The target was a DUF2867 domain-containing protein from Herpetosiphon: MSITQHPILAPLIAQSNHIDVKTRQIQTTQPEHELRRFIAAMIGYNPRWMQSLYAIRWGFVRLLGMRQQGIPNSNQLRPEQVPMQVGQNLGFFKVTAAAEGQYLVASASESHLTAWLAIVLEPLGGNNYNLHTVTIVCYHAWTGPVYFNVIRPFHHIVVNQMIKAGLAGQPTT

The starting design was a 75-residue minibinder with three helices: DSEEEFRELGEEYFRRLAAAAKNGDGEEFERAFMEFYRRIVEDADEDDEDFARAVLELMRIDAQLAYDEIQKRRQ

The two are predicted to dock like this:
């Protein structure tokens, strides 16, 4: 089954303007823990120089009277601390769907677009899974398509680095 | 201490970017942003450089949008 037909994702994809899927095959005997561990490691990737970028972003958010929250805590999440309930915060995102060992979907909304990040474990049989990192974007304004096409190459680099960070803790059993 | 140093660096460049935007000085705004860009890339570890460049390019687009919004408010 294509990931685009996944029951939790299909409604979002049908209304979306852009979807990106990055897939890695992994092995685990503990899919609930592995899903949480991957999310925690992925979201916890936060180089120190990012503090400069957050300071500038925060300055403009305040200057322009935009939404005032959404700056990530620098707390390192442990797998048990990953939010798996709708409405909970995960960094800049808010959880919109979750099922232990199966998926987490979170959204971030701003005036020009809404983005969903979905992490999905697809069972392949035995201890084998496809780990899908799915980005779904829906534009709110005519400038959305132009904006997104310009950022797309950089978005791929950013997401790939976050996936690399998430995989770094993968057991080799 | 290096997190605080990076936060202070960002605050310094924000003040410069904001002042340029309030003055309608697009050339100074771009100059300030590109100086900041170079400072971050120089300070990024070898493993982070592509990531830093990508995040900075995304931020460059957002900075331009912020500049444009400030010009609209100035009339």
């Amino acid at each position: 089954m294509s990931i685009t037909q996944h029951p939790i994702l299909a409604p979002l994809i049908a209304q979306s303007n852009h979807i990106d899927v990055k897939t890695r095959q992994i092995q685990t005997t503990q899919p609930e823990h592995e899903l949480r561990r991957f999310i925690a490691a992925m979201i916890g990737y936060n180089p120190r120089w990012m503090q400069s970028l957050y300071a500038i972003r925060w300055g403009f958010v305040r200057l322009l009277g935009m939404r005032q929250q959404g700056i990530p805590n620098s707390n390192q999440l442990r797998p048990e601390q990953v939010p798996m309930q709708v409405g909970q915060n995960l960094g800049f995102f808010k959880v919109t769907a979750a099922a232990e060992g199966q998926y987490l979907v979170a959204s971030a909304s701003e005036s020009h677009l809404t983005a969903w990040l979905a992490i999905v474990l697809e069972p392949l049989g035995g201890n084998n899974y496809n780990l899908h990192t799915v980005t779904i974007v829906c534009y709110h304004a005519w400038t959305g398509p132009v904006y997104f096409n310009v950022i797309r190459p950089f978005h791929h680099i950013v997401v790939n680095q976050m996936i690399k960070a998430g995989l770094a803790g993968q057991p080799t059993t | 201490d290096s997190e605080e140093e990076f936060r202070e660096l960002g605050e310094e460049y924000f003040r410069r970017l904001a002042a340029a935007a309030k003055n309608g000085d697009g050339e100074e705004f771009e100059r300030a942003f590109m100086e900041f860009y170079r400072r971050i890339v120089e300070d990024a570890d070898e493993d982070d450089e592509d990531f830093a460049r990508a995040v900075l390019e995304l931020m460059r687009i957002d900075a331009q949008l912020a500049y444009d919004e400030i010009q609209k408010r100035r009339q």

The site was largely hydrophobic. One helical stretch of the target presented W49, M50, L53, I56, F60, L63 and L64, and a second region supplied Y147, I151, F154 and V158. All structures and effects on binding were computed rather than measured. Each mutant was compared with the parent sequence, meaning the best design up to that point.

The first mutant, F51Y, added a hydroxyl to a binder ring lying against target Y45, P47, W49, V158 and Q161. Predicted binding was essentially unchanged, and the parent sequence stayed. Tyrosine touched the same residues, suggesting that the ring did the work and the hydroxyl was simply tolerated.

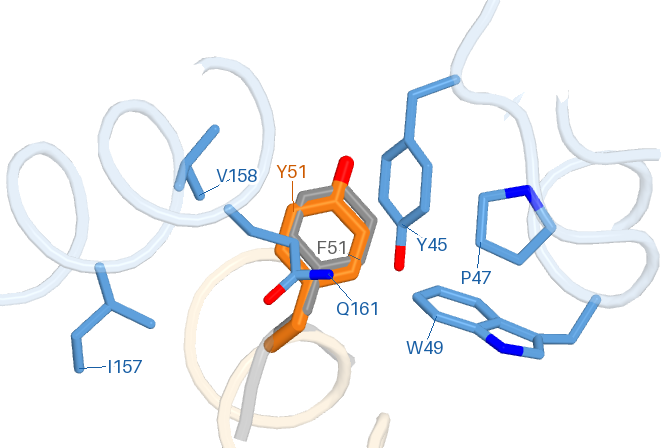
Binder F51Y, with the old side chain gray and the new one orange, beside target Y45, P47, W49, V158 and Q161 in blue. The close-ups each come from a single predicted structure, whose polar contacts are dashed; some don't hold up in repeat predictions, and the text doesn't count them.

F14D replaced a phenylalanine in the binder's first helix that rested on target I56, G59, F60 and L63. It was predicted to destabilize the complex severely and was discarded. No reliable pose emerged, probably because a short, charged side chain cannot cover this nonpolar patch and is costly to remove from water.

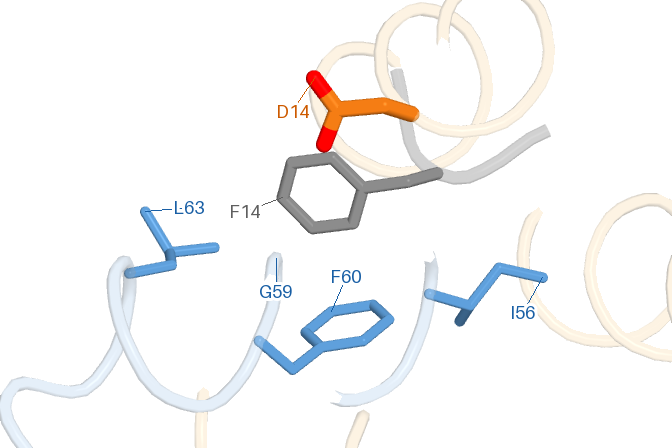
F14D, overlaid on the parent pose, with target I56, G59, F60 and L63.

The next mutant combined E11K, A54V, M59R and D62Y. Binder A54 had contacted target F154 and I157, and M59 target L53 and I56, while E11 and D62 only grazed target A55 and Y147, respectively. The calculation strongly disfavored the set, which was dropped. The binder could not be placed with confidence. Arginine's charge against two aliphatic residues is a plausible cause, though it was not tested alone.

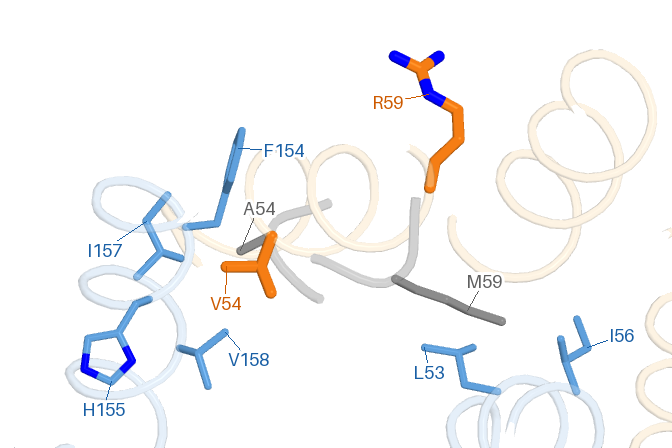
A54V and M59R, overlaid on the parent pose, with target L53, I56, F154 and I157.

D48E lengthened an acidic side chain in the binder's third helix that hydrogen-bonded to target Y45 and W49. It was predicted to boost binding and entered the parent sequence. Glutamate made both bonds in this model and also lay against target P47, while binder A44 gained contact with target W49. The extra methylene likely added packing without sacrificing the carboxylate.

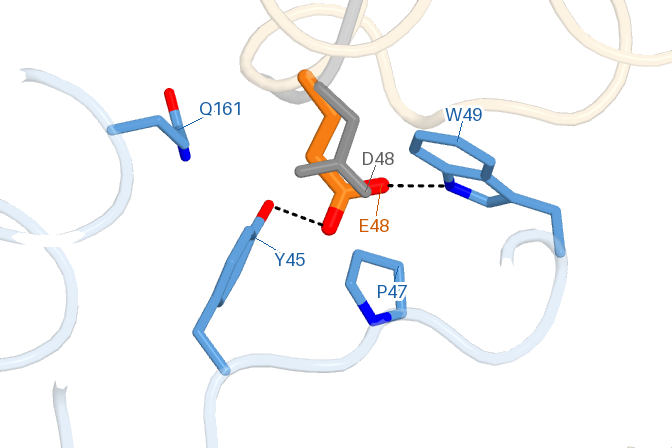
D48E with target Y45, P47, W49 and Q161.

V55Q put an amide where the binder's valine had touched target M50 and L53. The result was a predicted gain, also carried forward. Glutamine kept target M50 and traded L53 for V158, and binder F51 now reached target M50 too. A longer side chain may span the two regions of the site better, despite its polar tip.

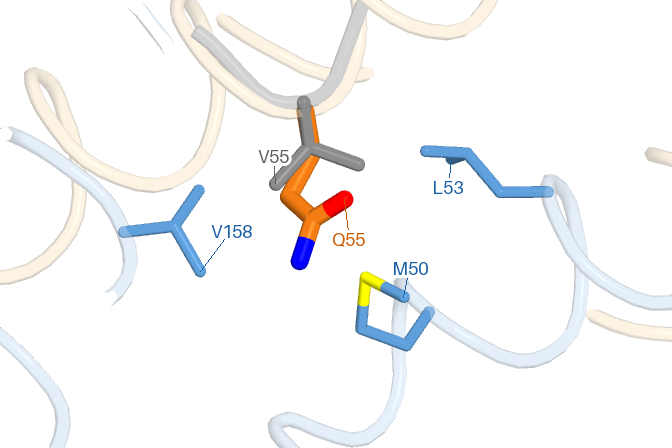
V55Q with target M50, L53 and V158.

Y13L, F14I, I40E and A52F came together. Binder Y13 had brushed target I56, F14 had covered the patch around target F60, and I40 and A52 had both met target W49, with I40 also on target L53. This mutant was expected to be a much weaker binder and was set aside. It had no dependable pose. Lost aromatic surface, a buried charge and crowding could each have contributed.

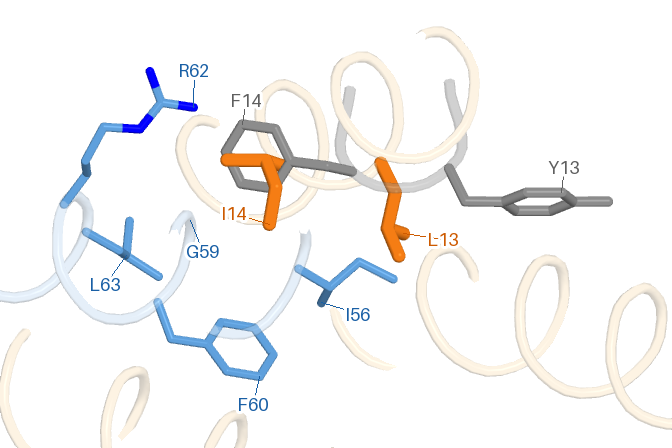
F14I and Y13L with target I56, G59, F60, R62 and L63.

E69D shortened a side chain late in the binder's third helix that leaned on target L64. The calculation was indifferent, so glutamate remained. Aspartate preserved the contact, implying that the extra length mattered little here.

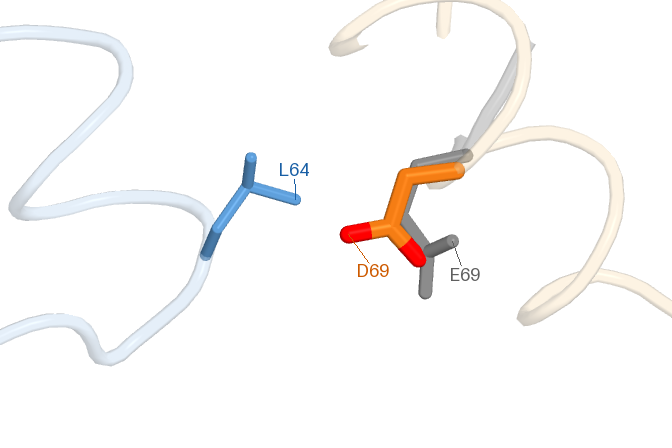
E69D with target L64.

Another mutant carried R7H, F14I, M59D and R73F. Binder R7 had skimmed target Q51, S52 and A55, while F14 and M59 flanked target I56. Binder R73 had rested on target L64 and hydrogen-bonded to its backbone. A large predicted loss ruled out the combination, and its placement was uncertain. Possible reasons include an aspartate facing nonpolar surface, the missing ring at binder position 14, and phenylalanine's inability to supply arginine's hydrogen bond.

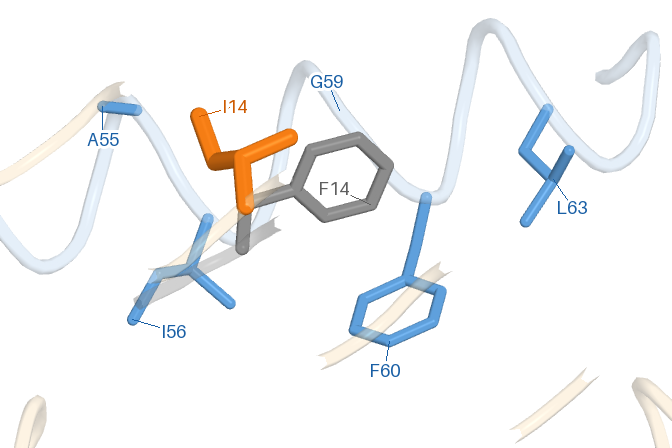
F14I, overlaid on the parent pose, with target A55, I56, G59, F60 and L63.

R7I, E48D, F51Y and A66L followed. Besides the peripheral R7, they altered binder E48 and F51, both against target P47 and W49, and A66, against target F60. They were predicted to diminish binding sharply and were not kept. The binder shifted: Y51 moved to target H156, the second helix met target P153 and F154, and several first-helix contacts vanished. Binder I7 remained marginal, and D48 and L66 had no stable partners. Undoing D48E may have contributed, but the shift cannot be assigned to one substitution.

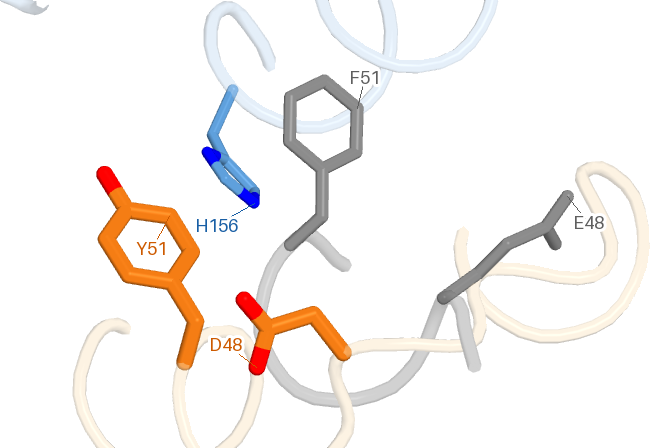
F51Y and E48D near target H156, with the old binder overlaid on the new pose.

R7H was then tried alone, where arginine made only glancing contact with target Q51, S52 and A55. It was neutral in the calculation and was not adopted. Histidine settled against target A55. This suggests that the earlier loss involving R7H came from the accompanying substitutions.

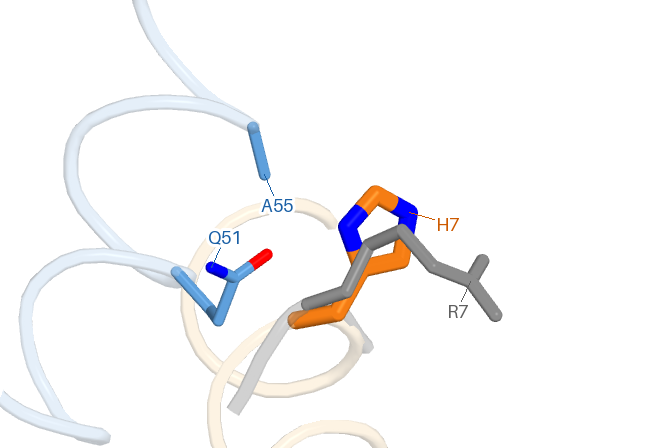
R7H with target Q51 and A55.

Q55A trimmed the binder glutamine spanning target M50 and V158. This was predicted to destabilize the complex, so glutamine stayed. Alanine scarcely reached target M50, L53 or V158. Both alanine and valine thus fared worse than glutamine, consistent with a need for reach.

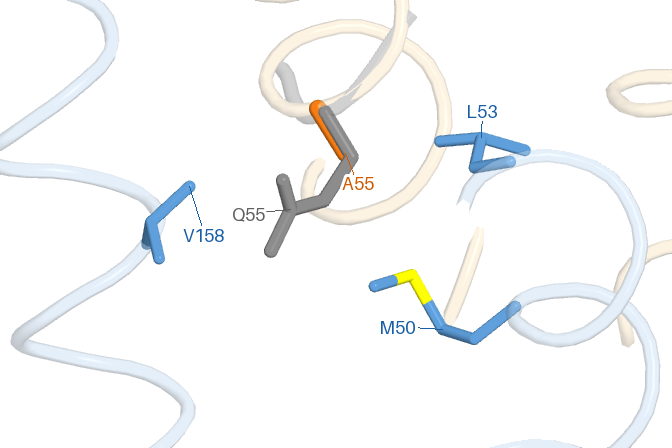
Q55A with target M50, L53 and V158.

F51Y, M59L, I61V and A66Y all lay in the binder's third helix. F51 had sat between target W49 and V158, M59 on target L53 and I56, I61 on target V150 and F154, and A66 on target F60. The set was predicted to stabilize the complex, and all four joined the parent sequence.

Binder Y51 kept the same partners, L59 added target R57, and V61 now met target Y147 and I151. Binder Y66 extended across target F60, L64 and M66, and the binder's unchanged D62 formed a salt bridge with target R57. Broader aromatic coverage and the new charge pair are plausible explanations, but only F51Y had been tested alone, with little effect.

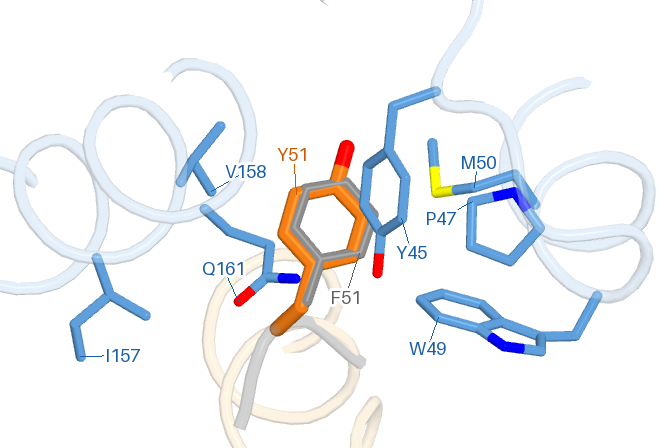
F51Y with target Y45, P47, W49, M50, V158 and Q161.

Next came L17I, A44K, V61A and D62T. Binder L17 had touched target I56 and F60, A44 target W49, and V61 target Y147 and I151. Binder D62 had paired with target R57 and hydrogen-bonded to target Y147, although it lay near the target's like-charged E110. The calculation disfavored this mutant, and the parent sequence stood. Binder K44 still met target W49, and T62 kept the hydrogen bond but not the salt bridge. Binder I17 lost target I56, and A61 lost target I151. Thinner packing and the missing charge pair may have outweighed any relief from repulsion.

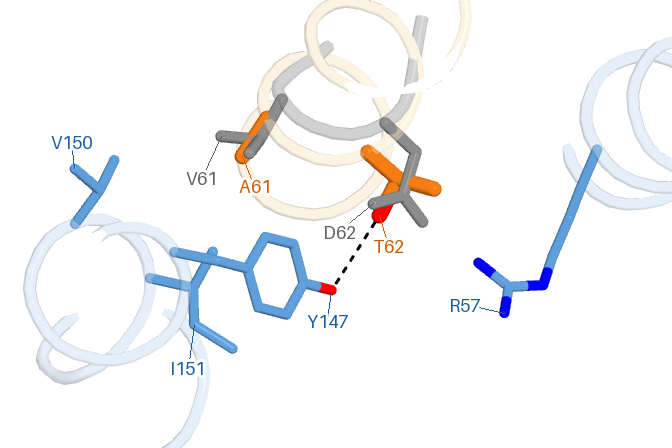
V61A and D62T with target R57, Y147, V150 and I151.

A44F, Y51W, A54G and V61T changed two binder residues on target W49, the alanine on target F154 and I157, and the valine on target Y147 and I151. The predicted loss was large, and none was retained. Most contacts survived, although binder W51 exchanged target M50 for M162 and G54 only grazed target F154 and V158. The contacts do not fully explain so large a loss, but glycine's tendency to loosen helices may have played a part.

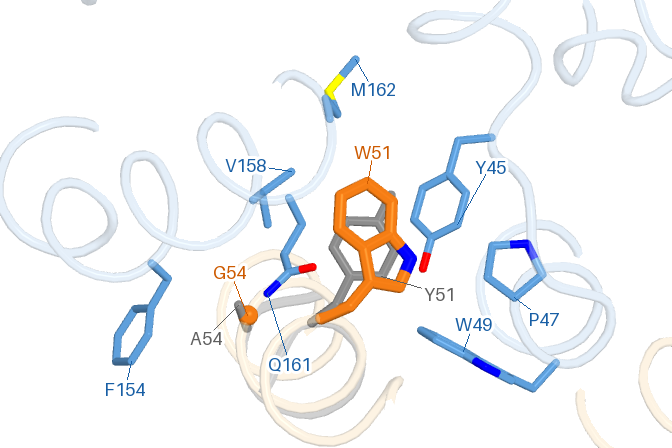
Y51W and A54G with target Y45, W49, F154, V158 and M162.

E30T altered a residue in the binder's second helix that had no lasting contact with the target. Predicted binding held about level, and the parent sequence was retained. Threonine likewise found no partner, which probably explains the indifference, although binder Y51 lost its contact with target M50.

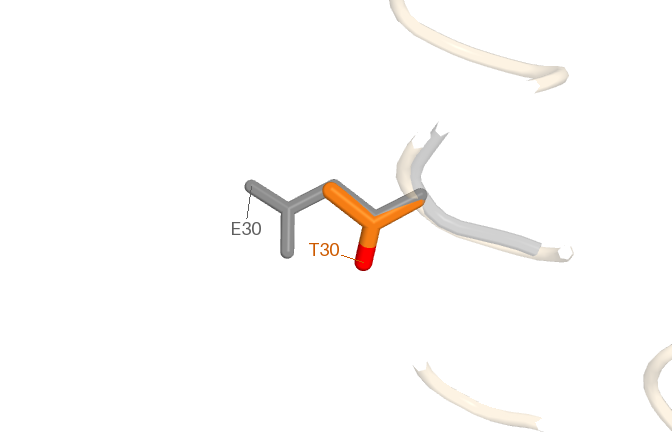
E30T, with no target residue near enough to draw.

The best design carried D48E, F51Y, V55Q, M59L, I61V and A66Y, had a confidently modelled interface, and was expected to be a far stronger binder than the start: DSEEEFRELGEEYFRRLAAAAKNGDGEEFERAFMEFYRRIVEDADEDEEDYARAQLELLRVDAQLYYDEIQKRRQ

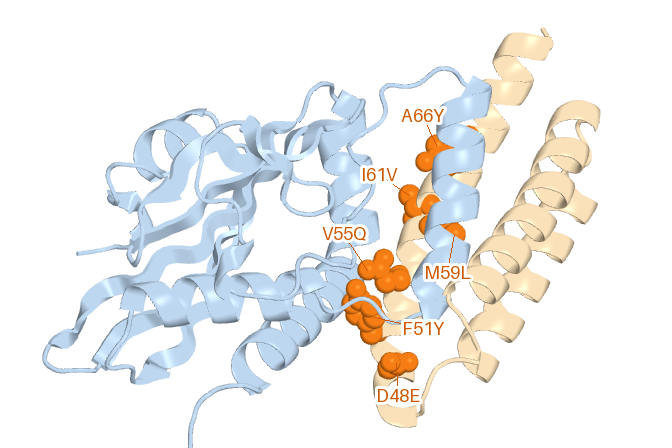
The final complex, with the target pale blue, the binder pale orange and the substituted side chains as orange spheres.

Overall, the predictions favored broad nonpolar coverage of the target from W49 to L64. In the best design this came from binder aromatics at 6, 14, 29, 36 and 66 and aliphatic side chains at 17, 40, 56 and 59, while binder A54, L58 and V61 covered the region around target I151 and F154. Binder position 51 accepted phenylalanine or tyrosine. The clearest individual preferences were for glutamate at 48, glutamine at 55 and phenylalanine over aspartate at 14. Support for binder Y66, and for an acid at 62 facing target R57, came only from combined substitutions.

Binder positions 7, 30 and 69 tolerated the single substitutions tried. The predictions argued against charge at 14 and shortening at 55, and less directly against charge at 40 or 59 and glycine at 54.